Q: The target is a ParB/Sulfiredoxin domain-containing protein from Planctomycetota.

Target sequence: MAAQRKKNKNKSMKLRQKTHQEKKQDRDDCPHCLTGAETYGYLKRAYVYDVDLARKIVSDGREPAELERDDVAYLVNDSKIYKQHVDHVNTQYPGILGHLWGPGDGGTWEHGHVLIDGNHRAARCLRDGLTFSAYLLTEEESEQILKRGAGKDGQVYDRMGKD

Starting minibinder: QYRLKNEEGKKSMEKIARHYDFFLNQFIAMLESEDSEEGEKDFSEFLIEYFNGFSEEDAKKVVKIFKKEYKKIKKNQ

Predicted structure:
């Protein structure tokens, strides 16, 4: 768990910095304000995380970890932010930080992190000079919640069925 | 891996070939969760966002190759 803070600056985080260039922003209601089953998609949904399951997992009494400001800035810059939703979020609630694996340019299998819950809360914390904390998923828990993507050893997951 | 006519295409294909199974499985997942046109477009955009310097032309070449592989996989099911 302590190693998470020092590894936030590895190649996998750089891998995410070009992404989340999403299609045109929807003109309708903010999607985060609607209830229902929630997933987090990354890199055109090449990775999809089950946020509902993640929230259940982190409700086991574990303590959140405070993230370094530079790491929070990196994570927020890698996400899509709805400006009006930033004003509505409650900054007291921690986010959820998961593990991310994928191919590197040099043929290596690389590791990084992704904020799968709390991106708007993190954005508000940066803007307002507040600290931001997140529950840290383990590597095993991160693989458990992957509906689509790949795990630590290159296992490909595709569980996007109707179930 | 095979040789392409230009260096940009060669470098792009080398990146895909090093992680062939990962990219092929992502292609299949995108095709099967969307209609085939939307899935192909999403995969092309994924490649362009994932790698610096990946062109639309190179992404189309990868899609063409992976479509052939997908047909082989479906034929064997």
């Amino acid at each position: 768990m302590a190693a998470q803070r020092k590894k936030n600056k590895n190649k996998s985080m750089k891998l995410r910095q070009k992404t989340h260039q999403e299609k045109k922003q929807d003109r309708d209601d903010c999607p985060h304000c609607l209830t229902g089953a929630e997933t987090y998609g990354y890199l055109k949904r090449a990775y999809v995380y089950d946020v509902d399951l993640a929230r259940k997992i982190v409700s086991d009494g574990r303590e959140p970890a405070e993230l370094e400001r530079d790491d929070v800035a990196y994570l927020v810059n890698d996400s899509k932010i709805y400006k009006q939703h930033v004003d509505h979020v409650n900054t007291q609630y921690p986010g959820i930080l998961g593990h991310l694996w994928g191919p590197g340019d040099g043929g290596t299998w690389e590791h990084g992190h992704v904020l799968i819950d709390g991106n708007h809360r993190a954005a508000r914390c940066l803007r307002d000079g507040l600290t931001f904390s997140a529950y840290l998923l383990t590597e095993e828990e991160s693989e458990q919640i992957l509906k689509r993507g790949a795990g630590k050893d290159g296992q490909v997951y595709d569980r996007m069925g109707k179930d | 891996q095979y040789r392409l006519k230009n260096e940009e295409g060669k470098k792009s294909m080398e990146k895909i070939a090093r992680h062939y199974d990962f990219f092929l499985n992502q292609f299949i997942a995108m095709l099967e969760s969307e209609d085939s046109e939307e899935g192909e477009k999403d995969f092309s955009e994924f490649l362009i966002e994932y790698f610096n310097g990946f062109s639309e032309e190179d992404a189309k070449k990868v899609v063409k190759i992976f479509k052939k592989e997908y047909k082989k996989i479906k034929k064997n099911q």

The structures here are models, so every effect on binding is a prediction and not a measurement.

Round one puts phenylalanine in place of the binder's loop residue Tyr50, which rests against the target's Leu43 and Pro103 and hydrogen-bonds to the Pro103 backbone. What happens?

A: The mutation is predicted to impair binding, and the model cannot place the variant reliably. Phenylalanine keeps the ring but lacks the hydroxyl, so a lost hydrogen bond is the likely cost.

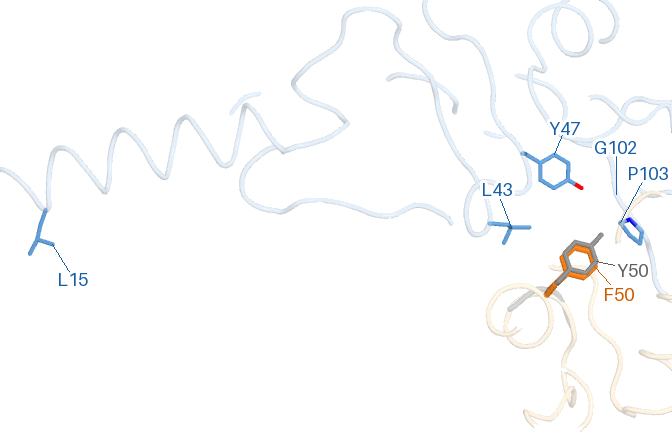
Phenylalanine in place of Tyr50 near the target's Leu43 and Pro103, with the old side chain gray, the new one orange and target residues blue. Each close-up shows one of several predicted models, with close polar atoms joined by dashes; only those that persist from model to model count as bonds in the text.

Q: What about lysine in place of Arg18 and proline in place of Glu49? In the binder's first helix, Arg18 hydrogen-bonds to the backbone of the target's Gly106 and touches Gly107, while Glu49, in a loop, meets the target's Lys44.

A: This variant is predicted to bind worse, with no dependable pose. Lysine has a shorter reach and proline restricts the backbone, but either could be responsible.

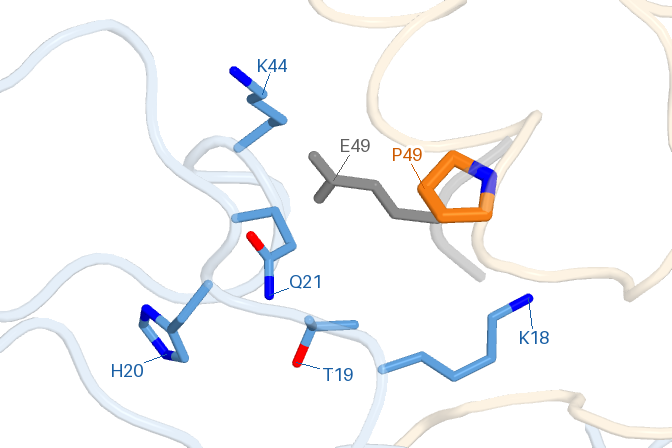
Proline in place of Glu49, overlaid on the earlier pose near the target's Lys44.

Q: Next comes leucine in place of Asn25, a first-helix residue touching the target's Val156, along with phenylalanine in place of Tyr50 again. How does that fare?

A: The pair is expected to reduce affinity, and the binder's placement is uncertain. Phe50 does that alone, so the round says little about leucine, except that it offers no rescue.

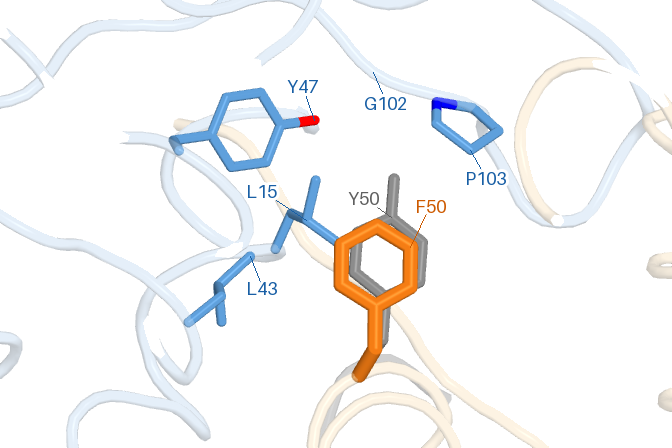
Phenylalanine in place of Tyr50, overlaid on the earlier pose beside the target's Leu43 and Pro103.

Q: And phenylalanine in place of Tyr50 with methionine in place of Phe46, which lies in the binder's second helix against the target's Leu43 and Ala46?

A: Together they are predicted to destabilize the complex severely, and no clear pose emerges. The drop exceeds that for Phe50 alone, suggesting that flexible methionine covers this nonpolar patch less well than a ring.

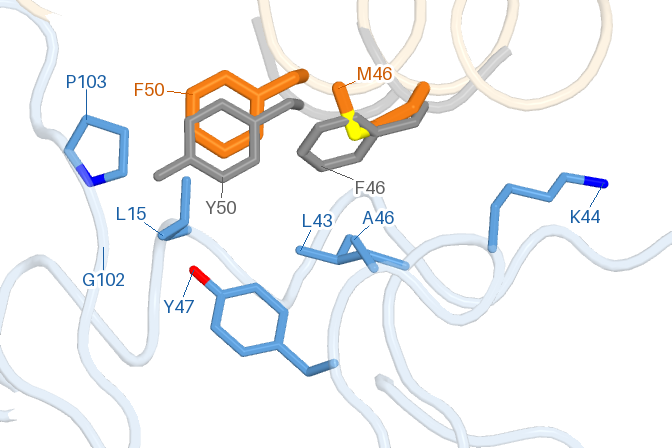
Methionine in place of Phe46 and phenylalanine in place of Tyr50, overlaid on the earlier pose near the target's Leu43, Ala46 and Pro103.

Q: What does lysine in place of Asn25, the binder residue beside the target's Val156, do by itself?

A: It is predicted to boost binding, and this design becomes the running best. Lys25 still touches Val156, but the binder shifts, and its Gln26 trades packing against the target's Ala46 for a hydrogen bond to that residue's backbone. Lysine's long carbon stem may suit valine while leaving the charge in water.

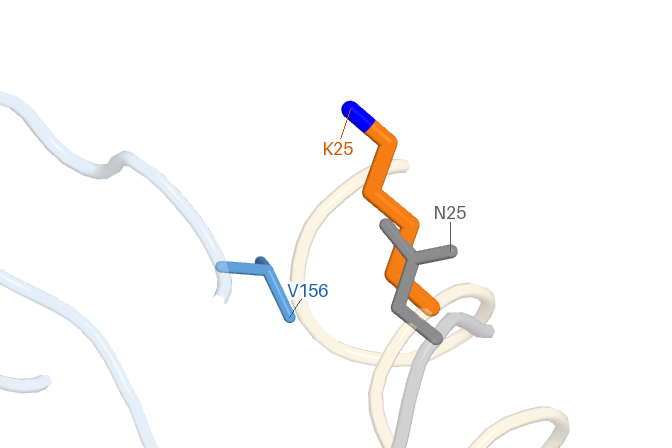
Lysine in place of Asn25, next to the target's Val156.

Q: Now there is glutamine in place of Glu45 and arginine in place of Glu49. The binder's Glu45, in the second helix, forms a salt bridge with the target's Lys44, and Glu49 grazes Leu43 and Lys44. What follows?

A: The variant is predicted to bind much worse. In a shifted pose, Gln45 touches Lys44 without the salt bridge, and Arg49 brings its positive charge close to that lysine. Repulsion where there was attraction is a plausible cause, though the two mutations are not separated.

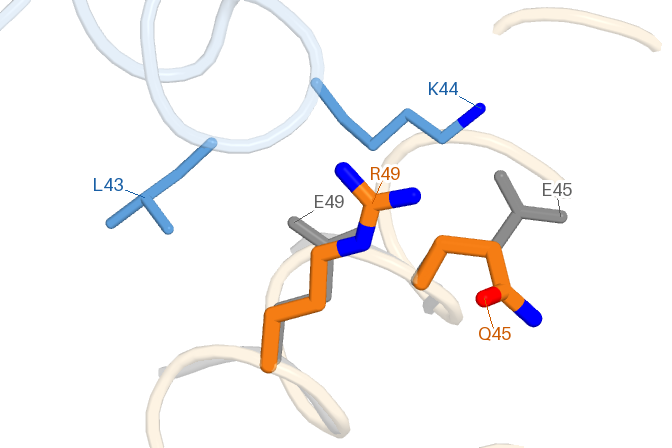
Glutamine in place of Glu45 and arginine in place of Glu49, near the target's Leu43 and Lys44.

Q: Suppose the binder has arginine in place of Lys15, a first-helix residue salt-bridged to the target's Asp105, and leucine in place of Phe46, the ring against Leu43 and Ala46?

A: That is predicted to diminish binding sharply, leaving the pose unresolved. Leucine may cover too little of the patch, echoing methionine, or arginine's bulkier tip may fit poorly despite keeping the charge.

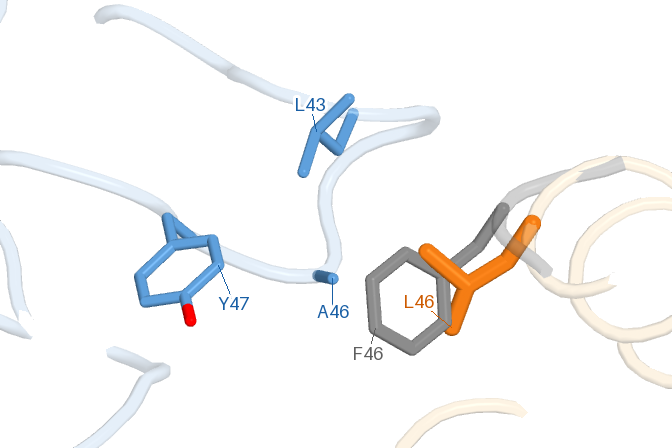
Leucine in place of Phe46, near the target's Leu43, Ala46 and Tyr47.

Q: The next round puts isoleucine in place of Gln26, which hydrogen-bonds to the backbone of the target's Ala46, and asparagine in place of Asp42, a second-helix residue against the target's Lys44. What is the result?

A: The pair is expected to enhance affinity, and both mutations pass into the running best. Ile26 nestles against the target's Ala46 and Gly149, while Asn42 only brushes Lys44. The binder's Phe22 gains contact with the target's Tyr47 and its Glu34 forms a salt bridge with Arg148, although its Glu32 nears the like-charged Asp158. Nonpolar packing at position 26 may be worth more than the hydrogen bond, but Asn42 could contribute too.

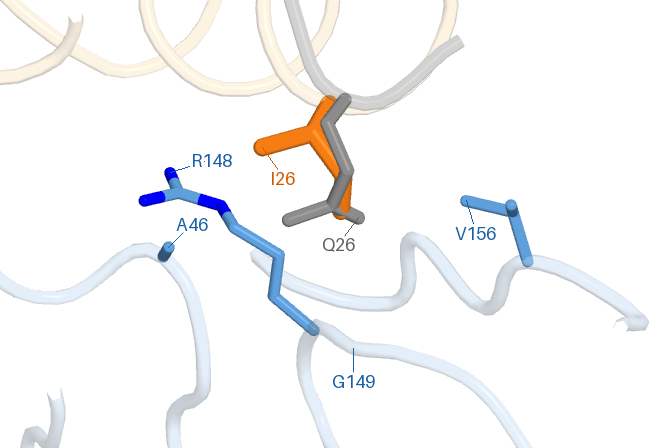
Isoleucine in place of Gln26, near the target's Ala46, Arg148 and Gly149.

Q: How about methionine in place of Arg18 and aspartate in place of Glu45? The binder's Arg18 lies along the target's Gly106 and Gly107, hydrogen-bonding to the former, and Glu45 pairs with Lys44.

A: Predicted binding is about the same, so the running best stays. The pose moves, and both new residues touch the same neighbors without the hydrogen bond or the salt bridge. Neither interaction appears essential here.

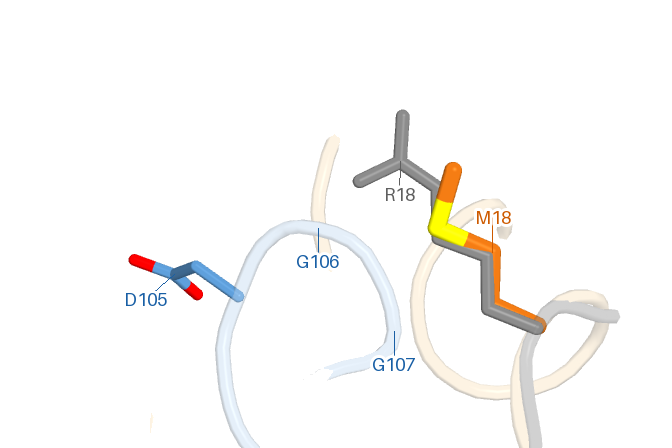
Methionine in place of Arg18, beside the target's Gly106 and Gly107.

Q: What if glutamine returns in place of Ile26, which touches the target's Ala46 and Gly149, with alanine in place of Glu49, now resting on the target's Leu43?

A: This is predicted to impair binding greatly. The binder shifts, Gln26 regains its hydrogen bond to Ala46, Ala49 hardly reaches Leu43, and the binder's Phe22 loses the target's Tyr47. That fits a preference for isoleucine at 26, though trimming residue 49 may also matter.

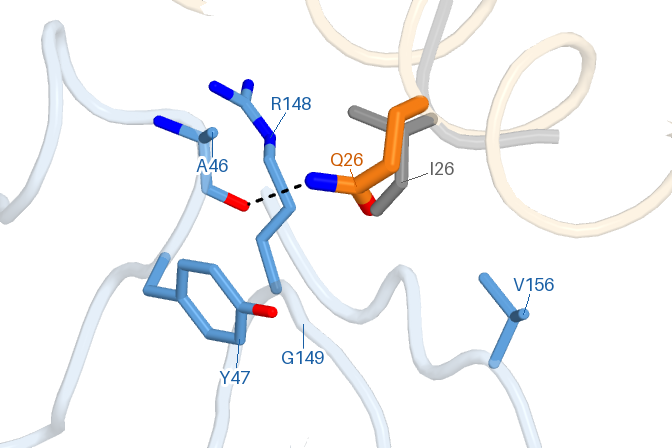
Glutamine in place of Ile26, near the target's Ala46, Tyr47 and Gly149.

Q: Then there is valine in place of Asn42, which skims the target's Lys44, and arginine in place of Tyr50, with its contacts to Leu43 and Pro103. How do they do?

A: They are predicted to destabilize the complex. Val42 remains marginal, while Arg50 keeps the hydrogen bond to Pro103 and adds a salt bridge to the target's Asp105, but gives up the ring's packing. The binder's Phe46 gains contact with Lys44, yet its Arg18, Ile26 and Met30 lose the target's Gly106, Gly149 and Arg148, respectively. The gains apparently fail to cover the lost packing.

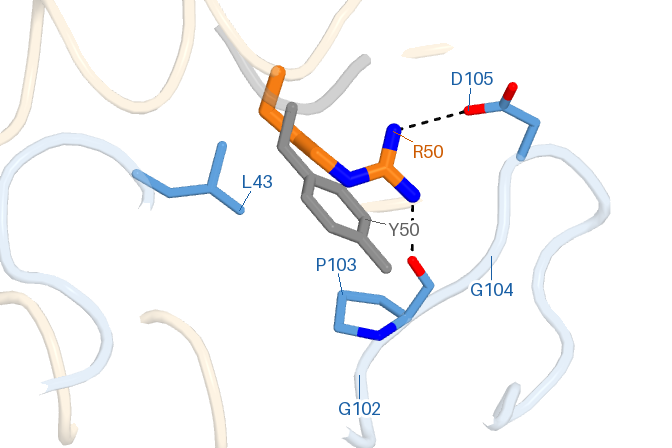
Arginine in place of Tyr50, near the target's Leu43, Pro103 and Asp105.

Q: What about proline in place of that same Tyr50, with glutamate in place of Phe51, a loop neighbor that only grazes the target's Asp105?

A: The variant is predicted to bind better and takes over as the running best. Pro50 has no lasting contact with the target, but Glu51 lies against the target's Met1 and Leu43 and hydrogen-bonds to Tyr42. The binder's Lys15 also picks up Pro103, and its Phe22 reaches Val156. Proline may reshape the loop so that glutamate can make up for the tyrosine, though neither mutation is tested alone.

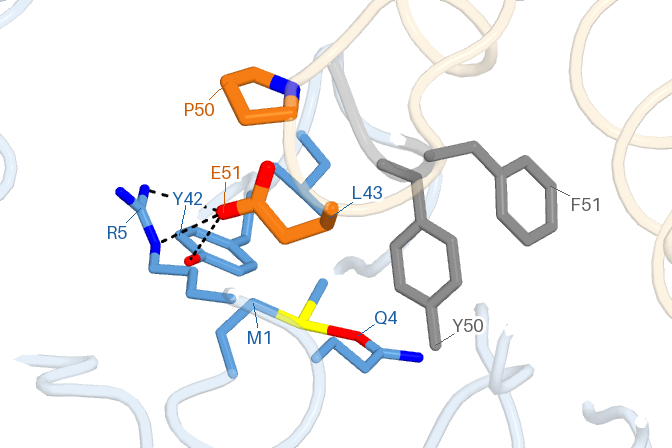
Proline in place of Tyr50 and glutamate in place of Phe51, near the target's Met1, Tyr42 and Leu43, with the old binder overlaid on the new pose.

Q: And leucine in place of the binder's Pro50, which makes no persistent contact with the target?

A: It is expected to reduce affinity substantially. Leu50 makes no such contact either, but the pose changes and the binder's Lys15 loses its packing against the target's Pro103 and Asp105, along with the salt bridge. Proline's value probably lies in holding the loop's shape.

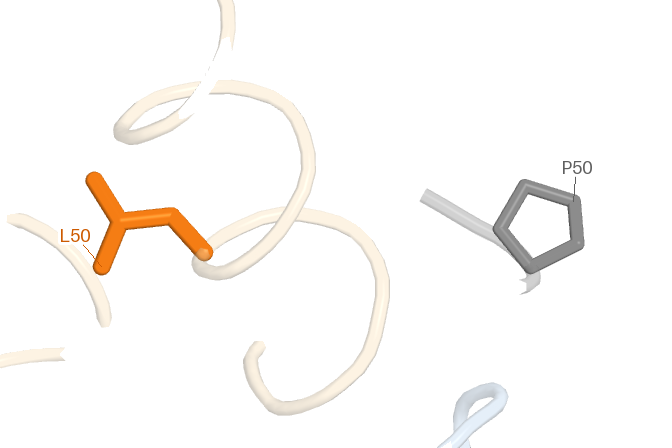
Leucine in place of Pro50, with the old binder overlaid on the new pose and no target residue close enough to show.

Q: The binder's Asn6, in a loop, and Gly39, in the second helix, also lack regular target contacts. What comes of glutamate in place of Asn6 and alanine in place of Gly39?

A: Affinity is expected to hold roughly level, and neither mutation is kept. Neither new side chain engages the target, which probably explains the indifference.

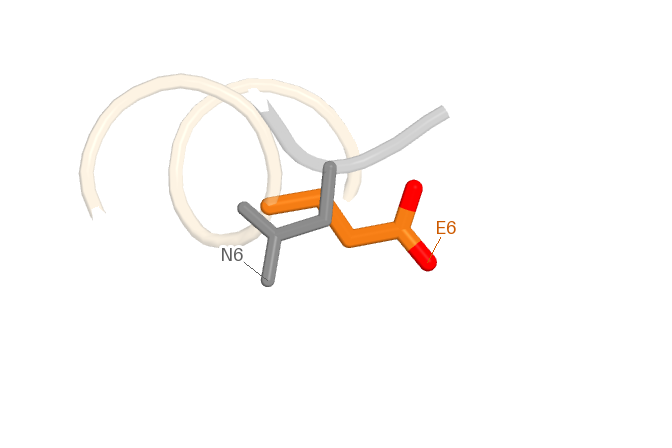
Glutamate in place of Asn6, with the old binder overlaid on the new pose and no target residue nearby.

Q: Next is methionine in place of Phe22, a first-helix residue among the target's Tyr47, Pro103, Trp109, Ala150 and Val156, plus lysine in place of Asn42, at the fringe of the target's Lys44. What happens?

A: The pair is predicted to diminish binding drastically, with no trustworthy placement. Methionine may fill that hydrophobic pocket less well than a flat ring, and Lys42 could repel Lys44.

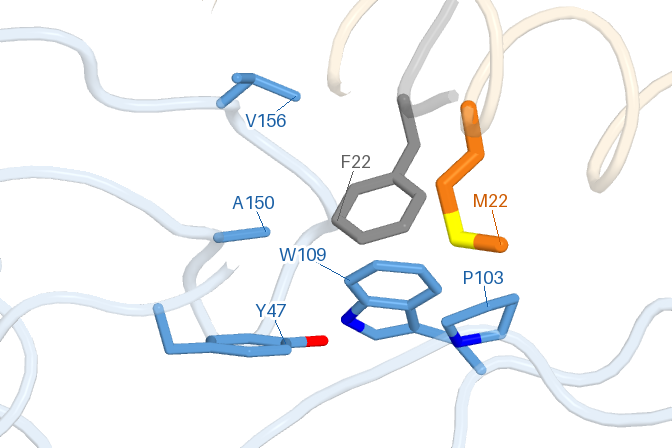
Methionine in place of Phe22, overlaid on the earlier pose among the target's Tyr47, Pro103, Trp109, Ala150 and Val156.

Q: What about arginine in place of Lys15 and aspartate in place of Phe23? Both first-helix residues touch the target's Pro103, and Lys15 also hydrogen-bonds to its backbone and pairs with Asp105.

A: This variant is predicted to bind far worse, and its pose is undetermined. Aspartate would put a charge against nonpolar proline, which is probably costly. Arg15 appears in an earlier large drop too, but never alone.

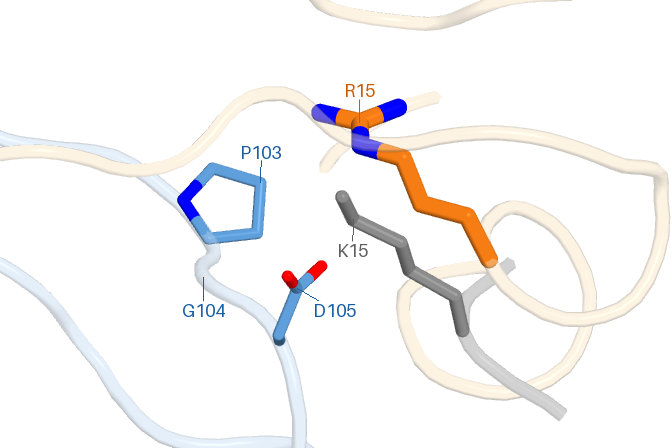
Arginine in place of Lys15, near the target's Pro103, Gly104 and Asp105.

Q: And methionine in place of the binder's Leu31, in the first helix, with isoleucine in place of Phe54, in a loop? Neither old residue stays in touch with the target.

A: Predicted binding hardly changes, and the running best stands. The new residues also stay off the interface, though the binder's Ala29 loses a backbone hydrogen bond to the target's Arg148. Swapping one nonpolar side chain for another seems tolerable here.

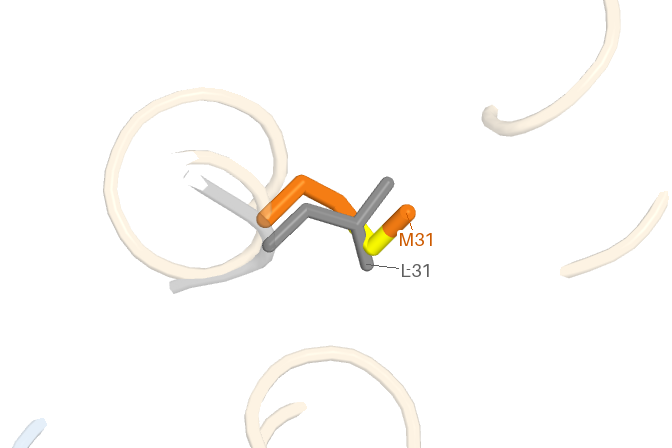
Methionine in place of Leu31, with no target residue close enough to show.

Q: Which design is best overall?

A: The one from round twelve, carrying Lys25, Ile26, Asn42, Pro50 and Glu51. It is predicted to bind far better than the starting design, with a confidently modeled interface.

Final sequence: QYRLKNEEGKKSMEKIARHYDFFLKIFIAMLESEDSEEGEKNFSEFLIEPENGFSEEDAKKVVKIFKKEYKKIKKNQ

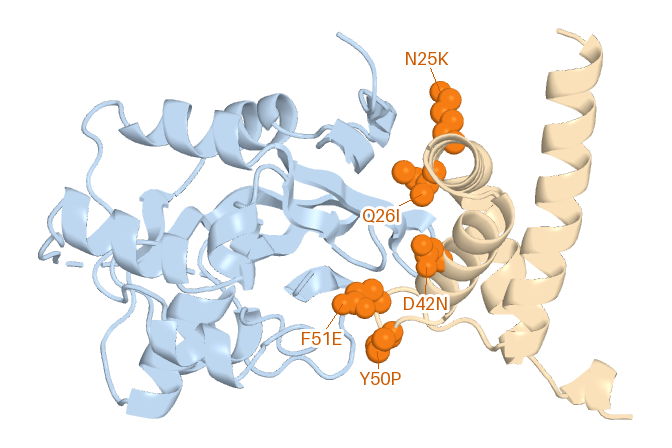
The whole final complex, with the target pale blue, the binder pale orange and side chains that differ from the start as orange spheres.

Q: What does this target want from a binder?

A: The predictions favor a nonpolar center: Phe22 in the target's pocket around Tyr47 and Trp109, Phe23 on Pro103, Ile26 against Ala46 and Gly149, and Phe46 over Leu43 and Ala46. Support for these comes from paired mutations, so individual shares are uncertain.

Around that center, they favor lysine at binder position 15 for the target's Asp105 and at 25 alongside Val156. In the final model, the binder's His19 also hydrogen-bonds to the backbone of the target's Gly104 and Thr108, and its Ala29 and Ser33 to Arg148, though these positions are never varied. In the loop, proline at 50 with glutamate at 51, reaching the target's Tyr42, is preferred, while positions 18 and 45 show some latitude.

The predictions argue against replacing the central rings with flexible or charged side chains, bringing positive charge near the target's Lys44, and swapping out the loop proline merely because it makes no contact.